# Substitutions in a nanobody directed at a C40 family peptidase

The surface covered by the nanobody combined strand, loop and helix residues from the N-terminal and C-terminal regions of its target, a C40 family peptidase from the Terrabacteria group. All structures were modelled, and each binding change reflects a model's rating of the variant's interface, not a measurement.

Target sequence: MSVATAYLGTPYVWGGAAPGGFDCSGLVQYVYAQLGIRLPRVDTAQRAAGVEVSALDARPGDLVWKPGHIGIYIGGGRMIHAPKPGDVVKIASVDAVGMTTFVRVG

Starting nanobody: QVKLEESGGGLVQAGGSLRLSCAASGRTFSINIMGWFRQTPGKERELVAAIILEFDRTHYADSVKGRFTISRDNAKSTVYLQMNSLKPEDTAVYYCAADDELTDEWYWGPGTQVTVSS

Predicted complex (target, then binder):
Amino acid sequence: MSVATAYLGTPYVWGGAAPGGFDCSGLVQYVYAQLGIRLPRVDTAQRAAGVEVSALDARPGDLVWKPGHIGIYIGGGRMIHAPKPGDVVKIASVDAVGMTTFVRVG
Amino acid sequence: QVKLEESGGGLVQAGGSLRLSCAASGRTFSINIMGWFRQTPGKERELVAAIILEFDRTHYADSVKGRFTISRDNAKSTVYLQMNSLKPEDTAVYYCAADDELTDEWYWGPGTQVTVSS
Repeated sequence: MSVATAYLGTPYVWGGAAPGGFDCSGLVQYVYAQLGIRLPRVDTAQRAAGVEVSALDARPGDLVWKPGHIGIYIGGGRMIHAPKPGDVVKIASVDAVGMTTFVRVG
Repeated sequence: QVKLEESGGGLVQAGGSLRLSCAASGRTFSINIMGWFRQTPGKERELVAAIILEFDRTHYADSVKGRFTISRDNAKSTVYLQMNSLKPEDTAVYYCAADDELTDEWYWGPGTQVTVSS
């Protein structure tokens, strides 16, 4: 069972990194902390914390990133992310959001 | 390509109840969130309640917890918002909203006025 799905519907809060409100990198950091993996707070550092993998090799749990945004890949071209103010943690297509880079941590 | 139609708004006394309905039609197969936002003049829309259809999981704004309940019918094409113990601060235009996970687009209904008075 994916830890990230527990937070679907949680409001986006700029600077948020805990239940009650997340920004994009705060959600990633919190979810991975539940798995025992410490990640940096900022999306570019999170991208740098792992190894880039191709879209063909991407697996559920990998991070998916574009400059300024990051989410958690769940397979099938889908991710969970905290998108922007006024929105909620939700599932979205990686292509529709324009994500560019898959990263494997750990 | 998705159409949302709200109903059930109106004028009600403080402490009263209303039930909003929202019917979705069109290409709804990739809609994974339906819910309600509200807006007062001069302010941004705020989330009131949402249901994540894939997991049947609900989420509520703190200001409405315990008073409002979101639900859906068995066909998953209509959602309801039961609003109990209404307060004057609940006065707003309520918009049904649906999120399409394949296109990354929110769809919005035209809105229904809810007015809570003494």

Numbering is sequential along each chain. Every substitution was made in the nanobody and compared with the parent sequence, the best design up to that point. Substitutions were discarded unless stated otherwise.

## Trial 1: N32F

N32F, in CDR1, lowered predicted affinity. Neither the starting design nor the variant could be placed reliably on the target, so no contact explained the difference.

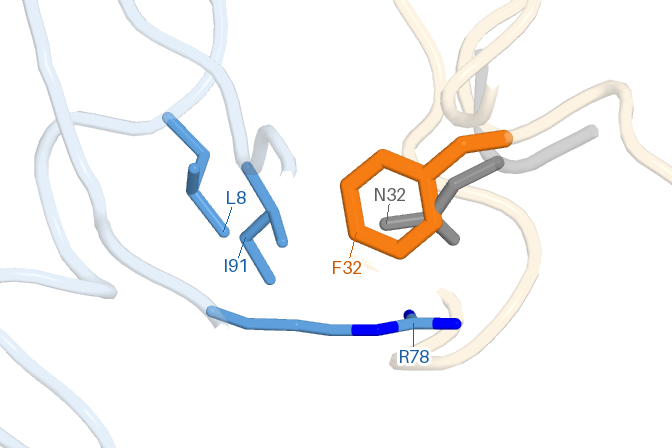
N32F near target L8, R78 and I91, with the old side chain gray, the new one orange and target residues blue. In every panel, a dashed line is a polar contact in that particular model; only those that persist from model to model count as bonds in the text.

## Trial 2: I33M/E101Y

With I33M/E101Y, computed binding went up and a defined complex emerged. In CDR1, M33 lay against target K90. In CDR3, Y101 rested on target R78 and I91 and made a backbone-to-backbone hydrogen bond with S93. Flexible methionine and flat tyrosine can both cover the aliphatic parts of long side chains, although their contributions were not separated. The pair was carried forward.

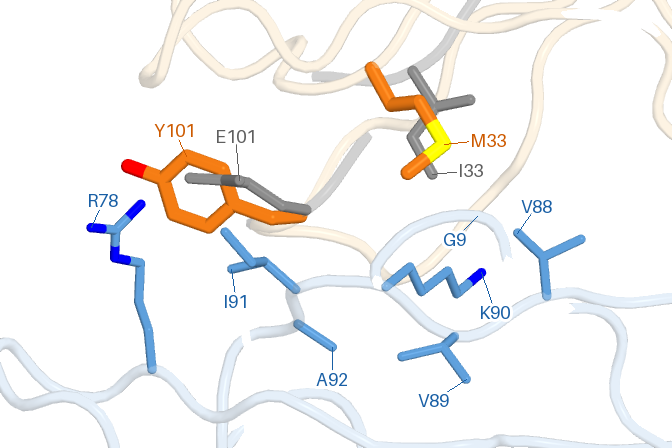
I33M/E101Y with target R78, K90 and I91.

## Trial 3: N32D/F55R/D99N

Predicted affinity fell sharply with N32D/F55R/D99N, and the binding mode became uncertain. In the parent, N32 had grazed target I91, F55 in CDR2 had covered target T5 and L8, and D99 in CDR3 had formed a salt bridge with target K90. New charges beside nonpolar surface and loss of the bridge were both possible causes.

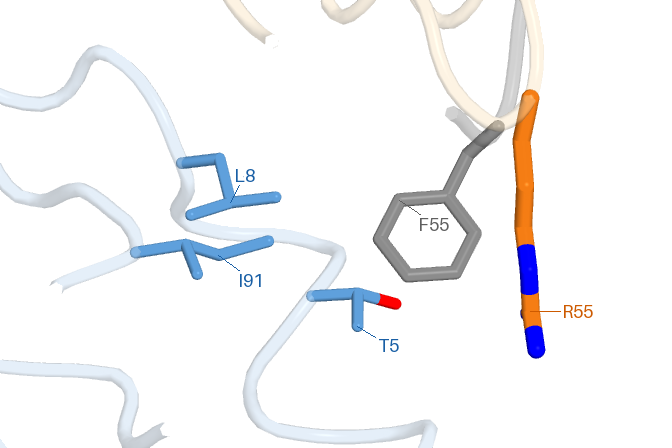
F55R, overlaid on the parent's pose, with target T5, L8 and I91.

## Trial 4: D99R/Y101L

D99R/Y101L was predicted to be very harmful, leaving no dependable placement. Arginine put a positive charge where aspartate had paired with target K90, and leucine removed the ring that had covered target R78 and I91. Either could have unseated CDR3.

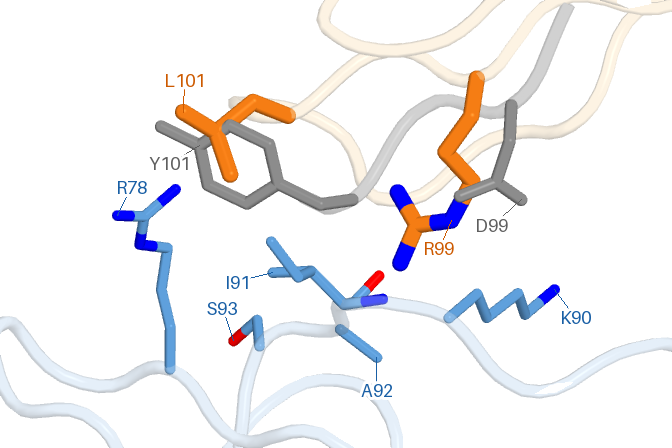
D99R/Y101L, overlaid on the parent's pose, with target R78, K90 and I91.

## Trial 5: D104F

The CDR3 substitution D104F was expected to reduce affinity. D104 had formed a salt bridge with target K90 and touched V97. Phenylalanine contacted target H81, P83, K90 and V97 and made a main-chain hydrogen bond to K90, but this broader contact apparently did not repay the lost charge pair.

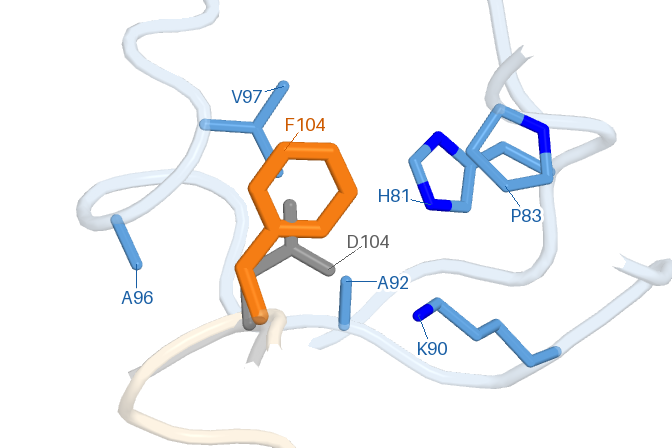
D104F with target H81, P83, K90 and V97.

## Trial 6: N32S

N32S raised predicted affinity and entered the parent sequence. Serine settled against target I91, which asparagine had only brushed, suggesting that a smaller side chain let CDR1 fit more closely.

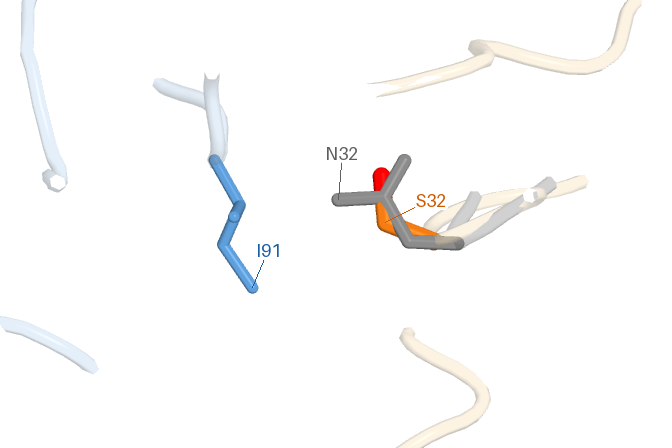
N32S with target I91.

## Trial 7: I52D/Y101G/L102D

Computed binding went down with I52D/Y101G/L102D. Glycine kept the backbone bond to target S93 but lost tyrosine's contacts with R78, I91 and A92. D52 in CDR2 still met target L8, and D102 in CDR3 remained peripheral. Nanobody H59 also lost its hydrogen bond to the backbone of target G9, and S32 left target I91, so the cost may have been widely spread.

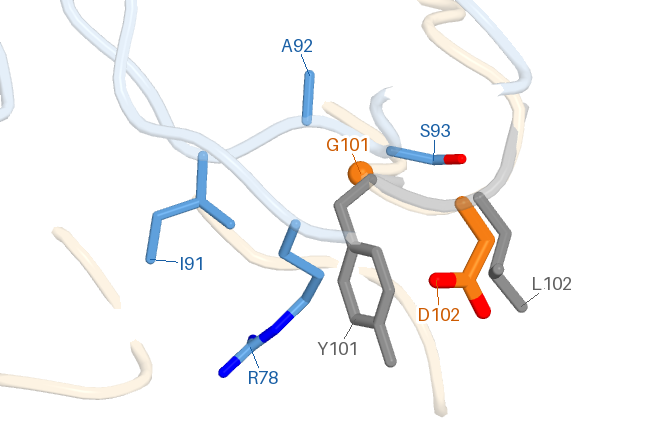
Y101G/L102D with target R78, I91, A92 and S93.

## Trial 8: M33L/I52T/F55T

A large drop in predicted affinity followed M33L/I52T/F55T, and the complex was no longer well defined. M33 had contacted target V88 and K90, I52 had met target L8, and F55 had covered target T5 and L8. The threonines offered less nonpolar surface, a plausible but unisolated cause.

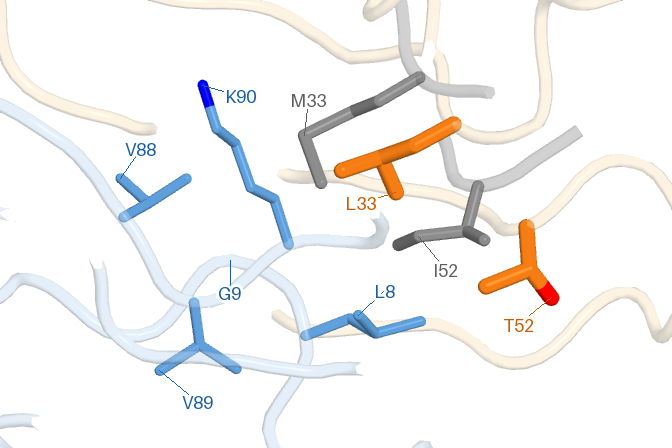
M33L/I52T with target L8, V88 and K90.

## Trial 9: M33L/R57K/Y101E

M33L/R57K/Y101E was predicted to be harmful. L33 only skimmed target V88, V89 and K90, and K57 in CDR2 touched target T5 without arginine's hydrogen bond. E101 gained a salt bridge with target R78 and kept the I91 and S93 contacts, but lost A92. The new charge pair evidently did not offset the combined losses.

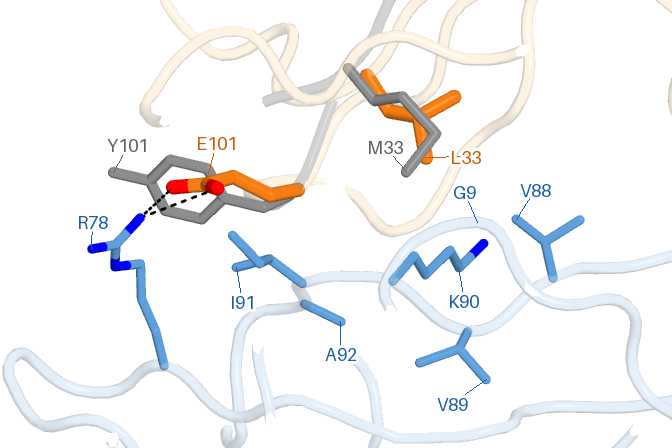
M33L/Y101E with target R78, V88, K90 and I91.

## Trial 10: I52V

Predicted affinity fell with I52V. Valine still contacted target L8, so the contacts gave no clear explanation, though one fewer carbon may have loosened the fit.

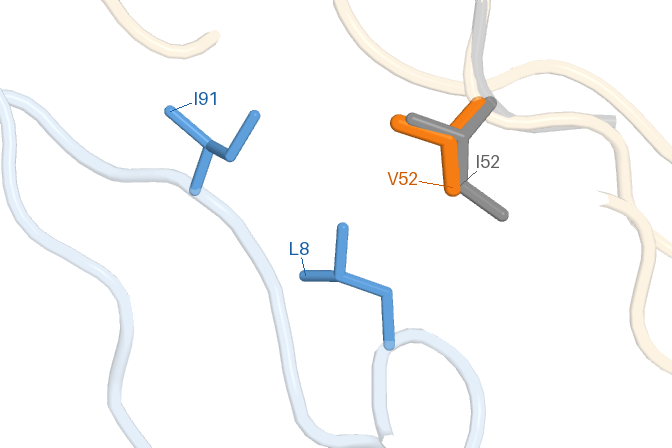
I52V with target L8 and I91.

## Trial 11: I52L

I52L was expected to reduce affinity greatly, and the model could no longer position the nanobody with confidence. Leucine matches isoleucine in size but branches differently, suggesting that shape mattered beside target L8. Aspartate had kept a pose in trial 7, however, so the severity remained unexplained.

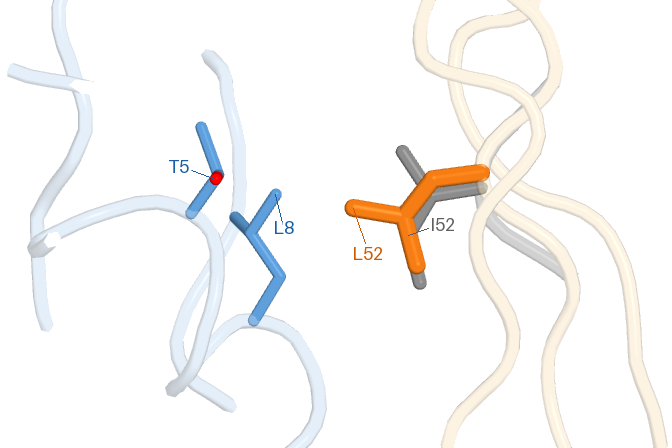
I52L with target T5 and L8.

## Trial 12: R57Y/D104R

Computed binding went down steeply with R57Y/D104R. Tyrosine traded the hydrogen bond to target T5 for contact with A6. R104 reached target A96 and V97, but lost the K90 salt bridge and approached positively charged K66. The charge reversal was the likelier cause, given trial 5.

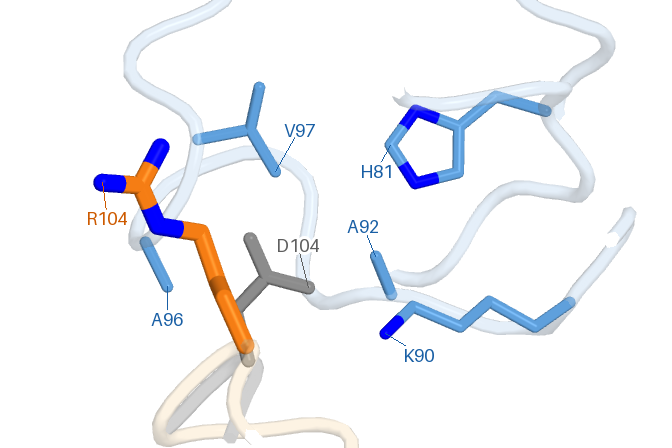
D104R with target K90, A96 and V97.

## Trial 13: R57L

R57L was expected to enhance affinity and was retained. Leucine gave up the hydrogen bond to target T5 and made only glancing contact there. That bond was thus dispensable, but the contacts did not account for the gain.

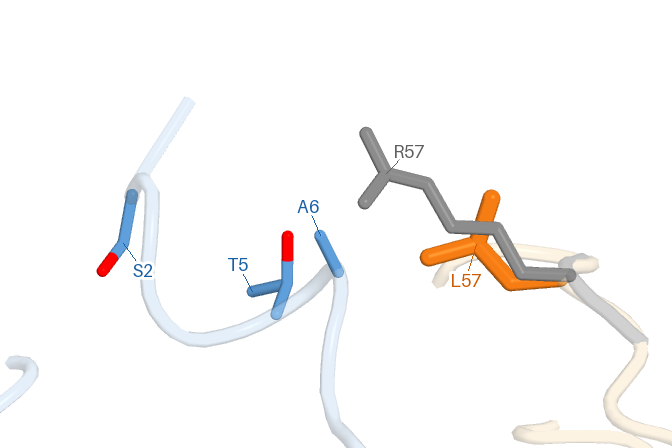
R57L with target S2, T5 and A6.

## Trial 14: D99N/T103I/E105D

Predicted affinity rose with D99N/T103I/E105D, all in CDR3, and the set was carried forward. N99 stayed against target K90 without the salt bridge. I103, like threonine, only brushed target A96, and D105 came lightly against K90, whereas glutamate had had no stable partner. Nanobody D104 gained contact with target A92 and V97, and nanobody W106 with target V88. The loop may have seated better as a whole, but no single substitution could be credited. The tolerance of D99N here pointed toward N32D or F55R in trial 3.

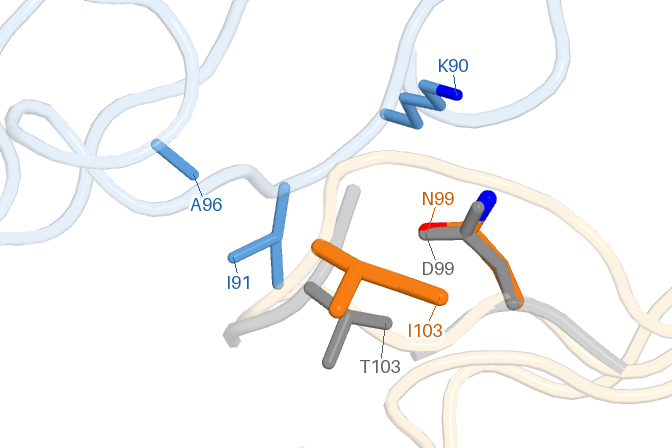
D99N/T103I with target K90, I91 and A96.

## Trial 15: F55H/Y101H/I103L

F55H/Y101H/I103L cut computed binding severely and left the placement unresolved. Smaller, more polar histidines replaced the rings lying on target T5 and on R78, I91 and A92. These changes seemed likelier causes than I103L, at the fringe near target A96.

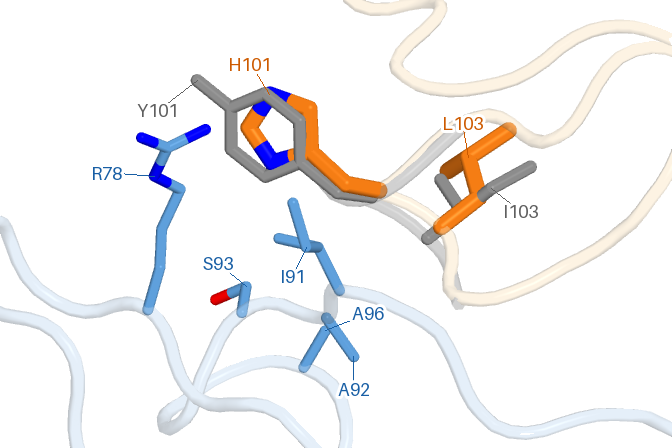
Y101H/I103L with target R78, I91, A92 and A96.

## Trial 16: L57V/D104A

L57V/D104A lowered predicted affinity. V57 contacted target M1 instead of T5. A104 made a main-chain hydrogen bond to target K90, but lacked aspartate's salt bridge, its hydrogen bond to H81 and its contacts with A92 and V97. This again suggested a preference for the carboxylate.

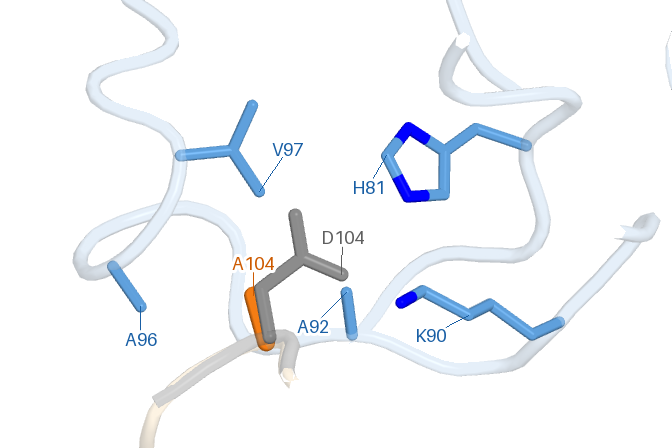
D104A with target H81, K90, A92 and V97.

## Trial 17: N99Q/Y101F/L102F

With N99Q/Y101F/L102F, predicted affinity fell heavily and no credible complex remained. The substitutions lengthened the side chain against target K90, removed the hydroxyl from the ring on target R78, and added bulk near target S93 and A96. The earlier contacts did not reveal which mattered.

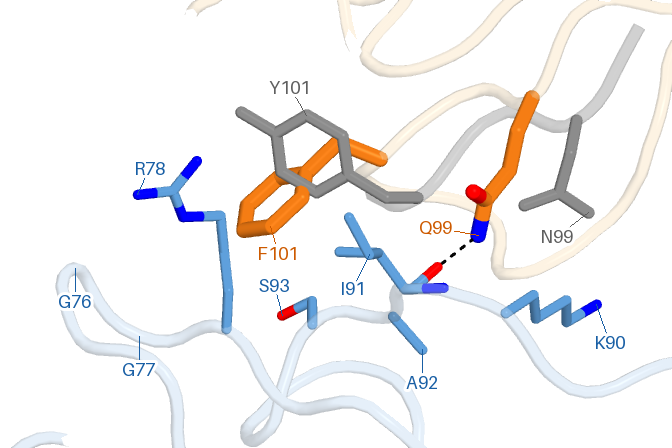
N99Q/Y101F with target R78, K90, I91 and S93.

## Trial 18: S32T

S32T was predicted to be neutral, and serine was kept. Threonine also rested on target I91, so an extra methyl group appeared to fit. Nanobody D104 gained a main-chain bond to target K90, while nanobody W106 lost contact with target V88.

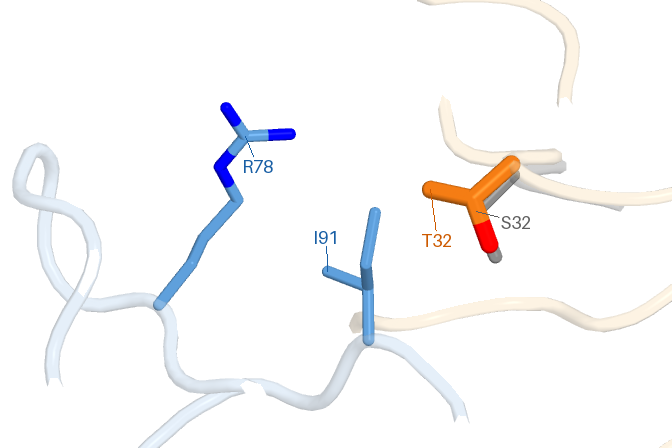
S32T with target R78 and I91.

## Trial 19: W106R

Computed binding dropped markedly with W106R in CDR3, and the pose became unreliable. Tryptophan had hydrogen-bonded to target D87 while covering V88. Arginine could in principle pair with D87, so the result suggested a need for the broad, rigid ring.

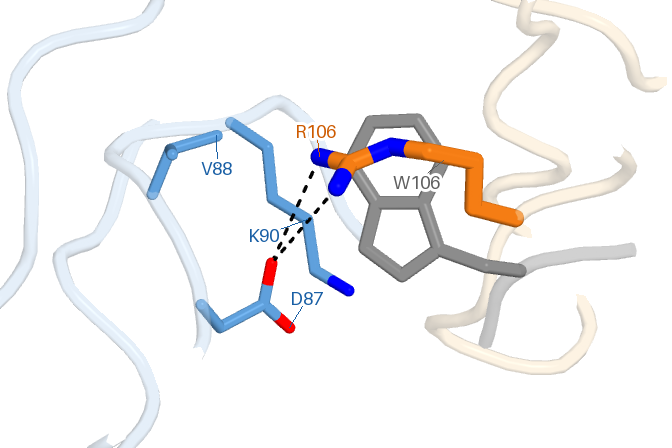
W106R with target D87, V88 and K90.

## The final design

The best design, from trial 14, carried N32S/I33M/R57L/D99N/E101Y/T103I/E105D. Its predicted affinity was far above that of the start, and its interface was modelled with confidence.

Final nanobody: QVKLEESGGGLVQAGGSLRLSCAASGRTFSISMMGWFRQTPGKERELVAAIILEFDLTHYADSVKGRFTISRDNAKSTVYLQMNSLKPEDTAVYYCAANDYLIDDWYWGPGTQVTVSS

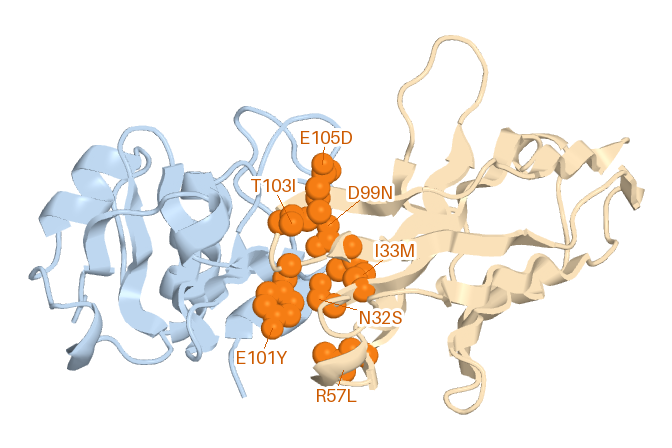
The final complex, with the target pale blue, the nanobody pale orange and side chains that differ from the start as orange spheres.

## What the predictions favored

The modelled interface centered on the target's D87–S93 stretch. The predictions favored nanobody Y101 across target R78, I91 and A92, with its backbone bonded to S93; an aspartate at nanobody position 104 for target K90 and H81; and nanobody W106 at target D87 and V88. Nanobody M33 and N99 also lay against K90, while a small serine or threonine at position 32 suited target I91. The Y101 and M33 preferences rested only on combined substitutions.

At the target's N-terminal patch, the predictions favored nanobody I52 against L8 and leucine over arginine at position 57 near T5. Nanobody F55 on target T5 was replaced only in combinations, all strongly unfavorable. Untested nanobody contacts completed the site: E54 paired with target R78, H59 bonded to the backbone of target L8 and G9, and framework F37 and L47 covered target V88.

The predictions argued against even conservative replacement of I52, loss of the charge at D104 or the ring at W106, and a bulky aromatic at position 32. Combinations placing arginine at nanobody position 99 or 104, both near target K90, were also strongly disfavored.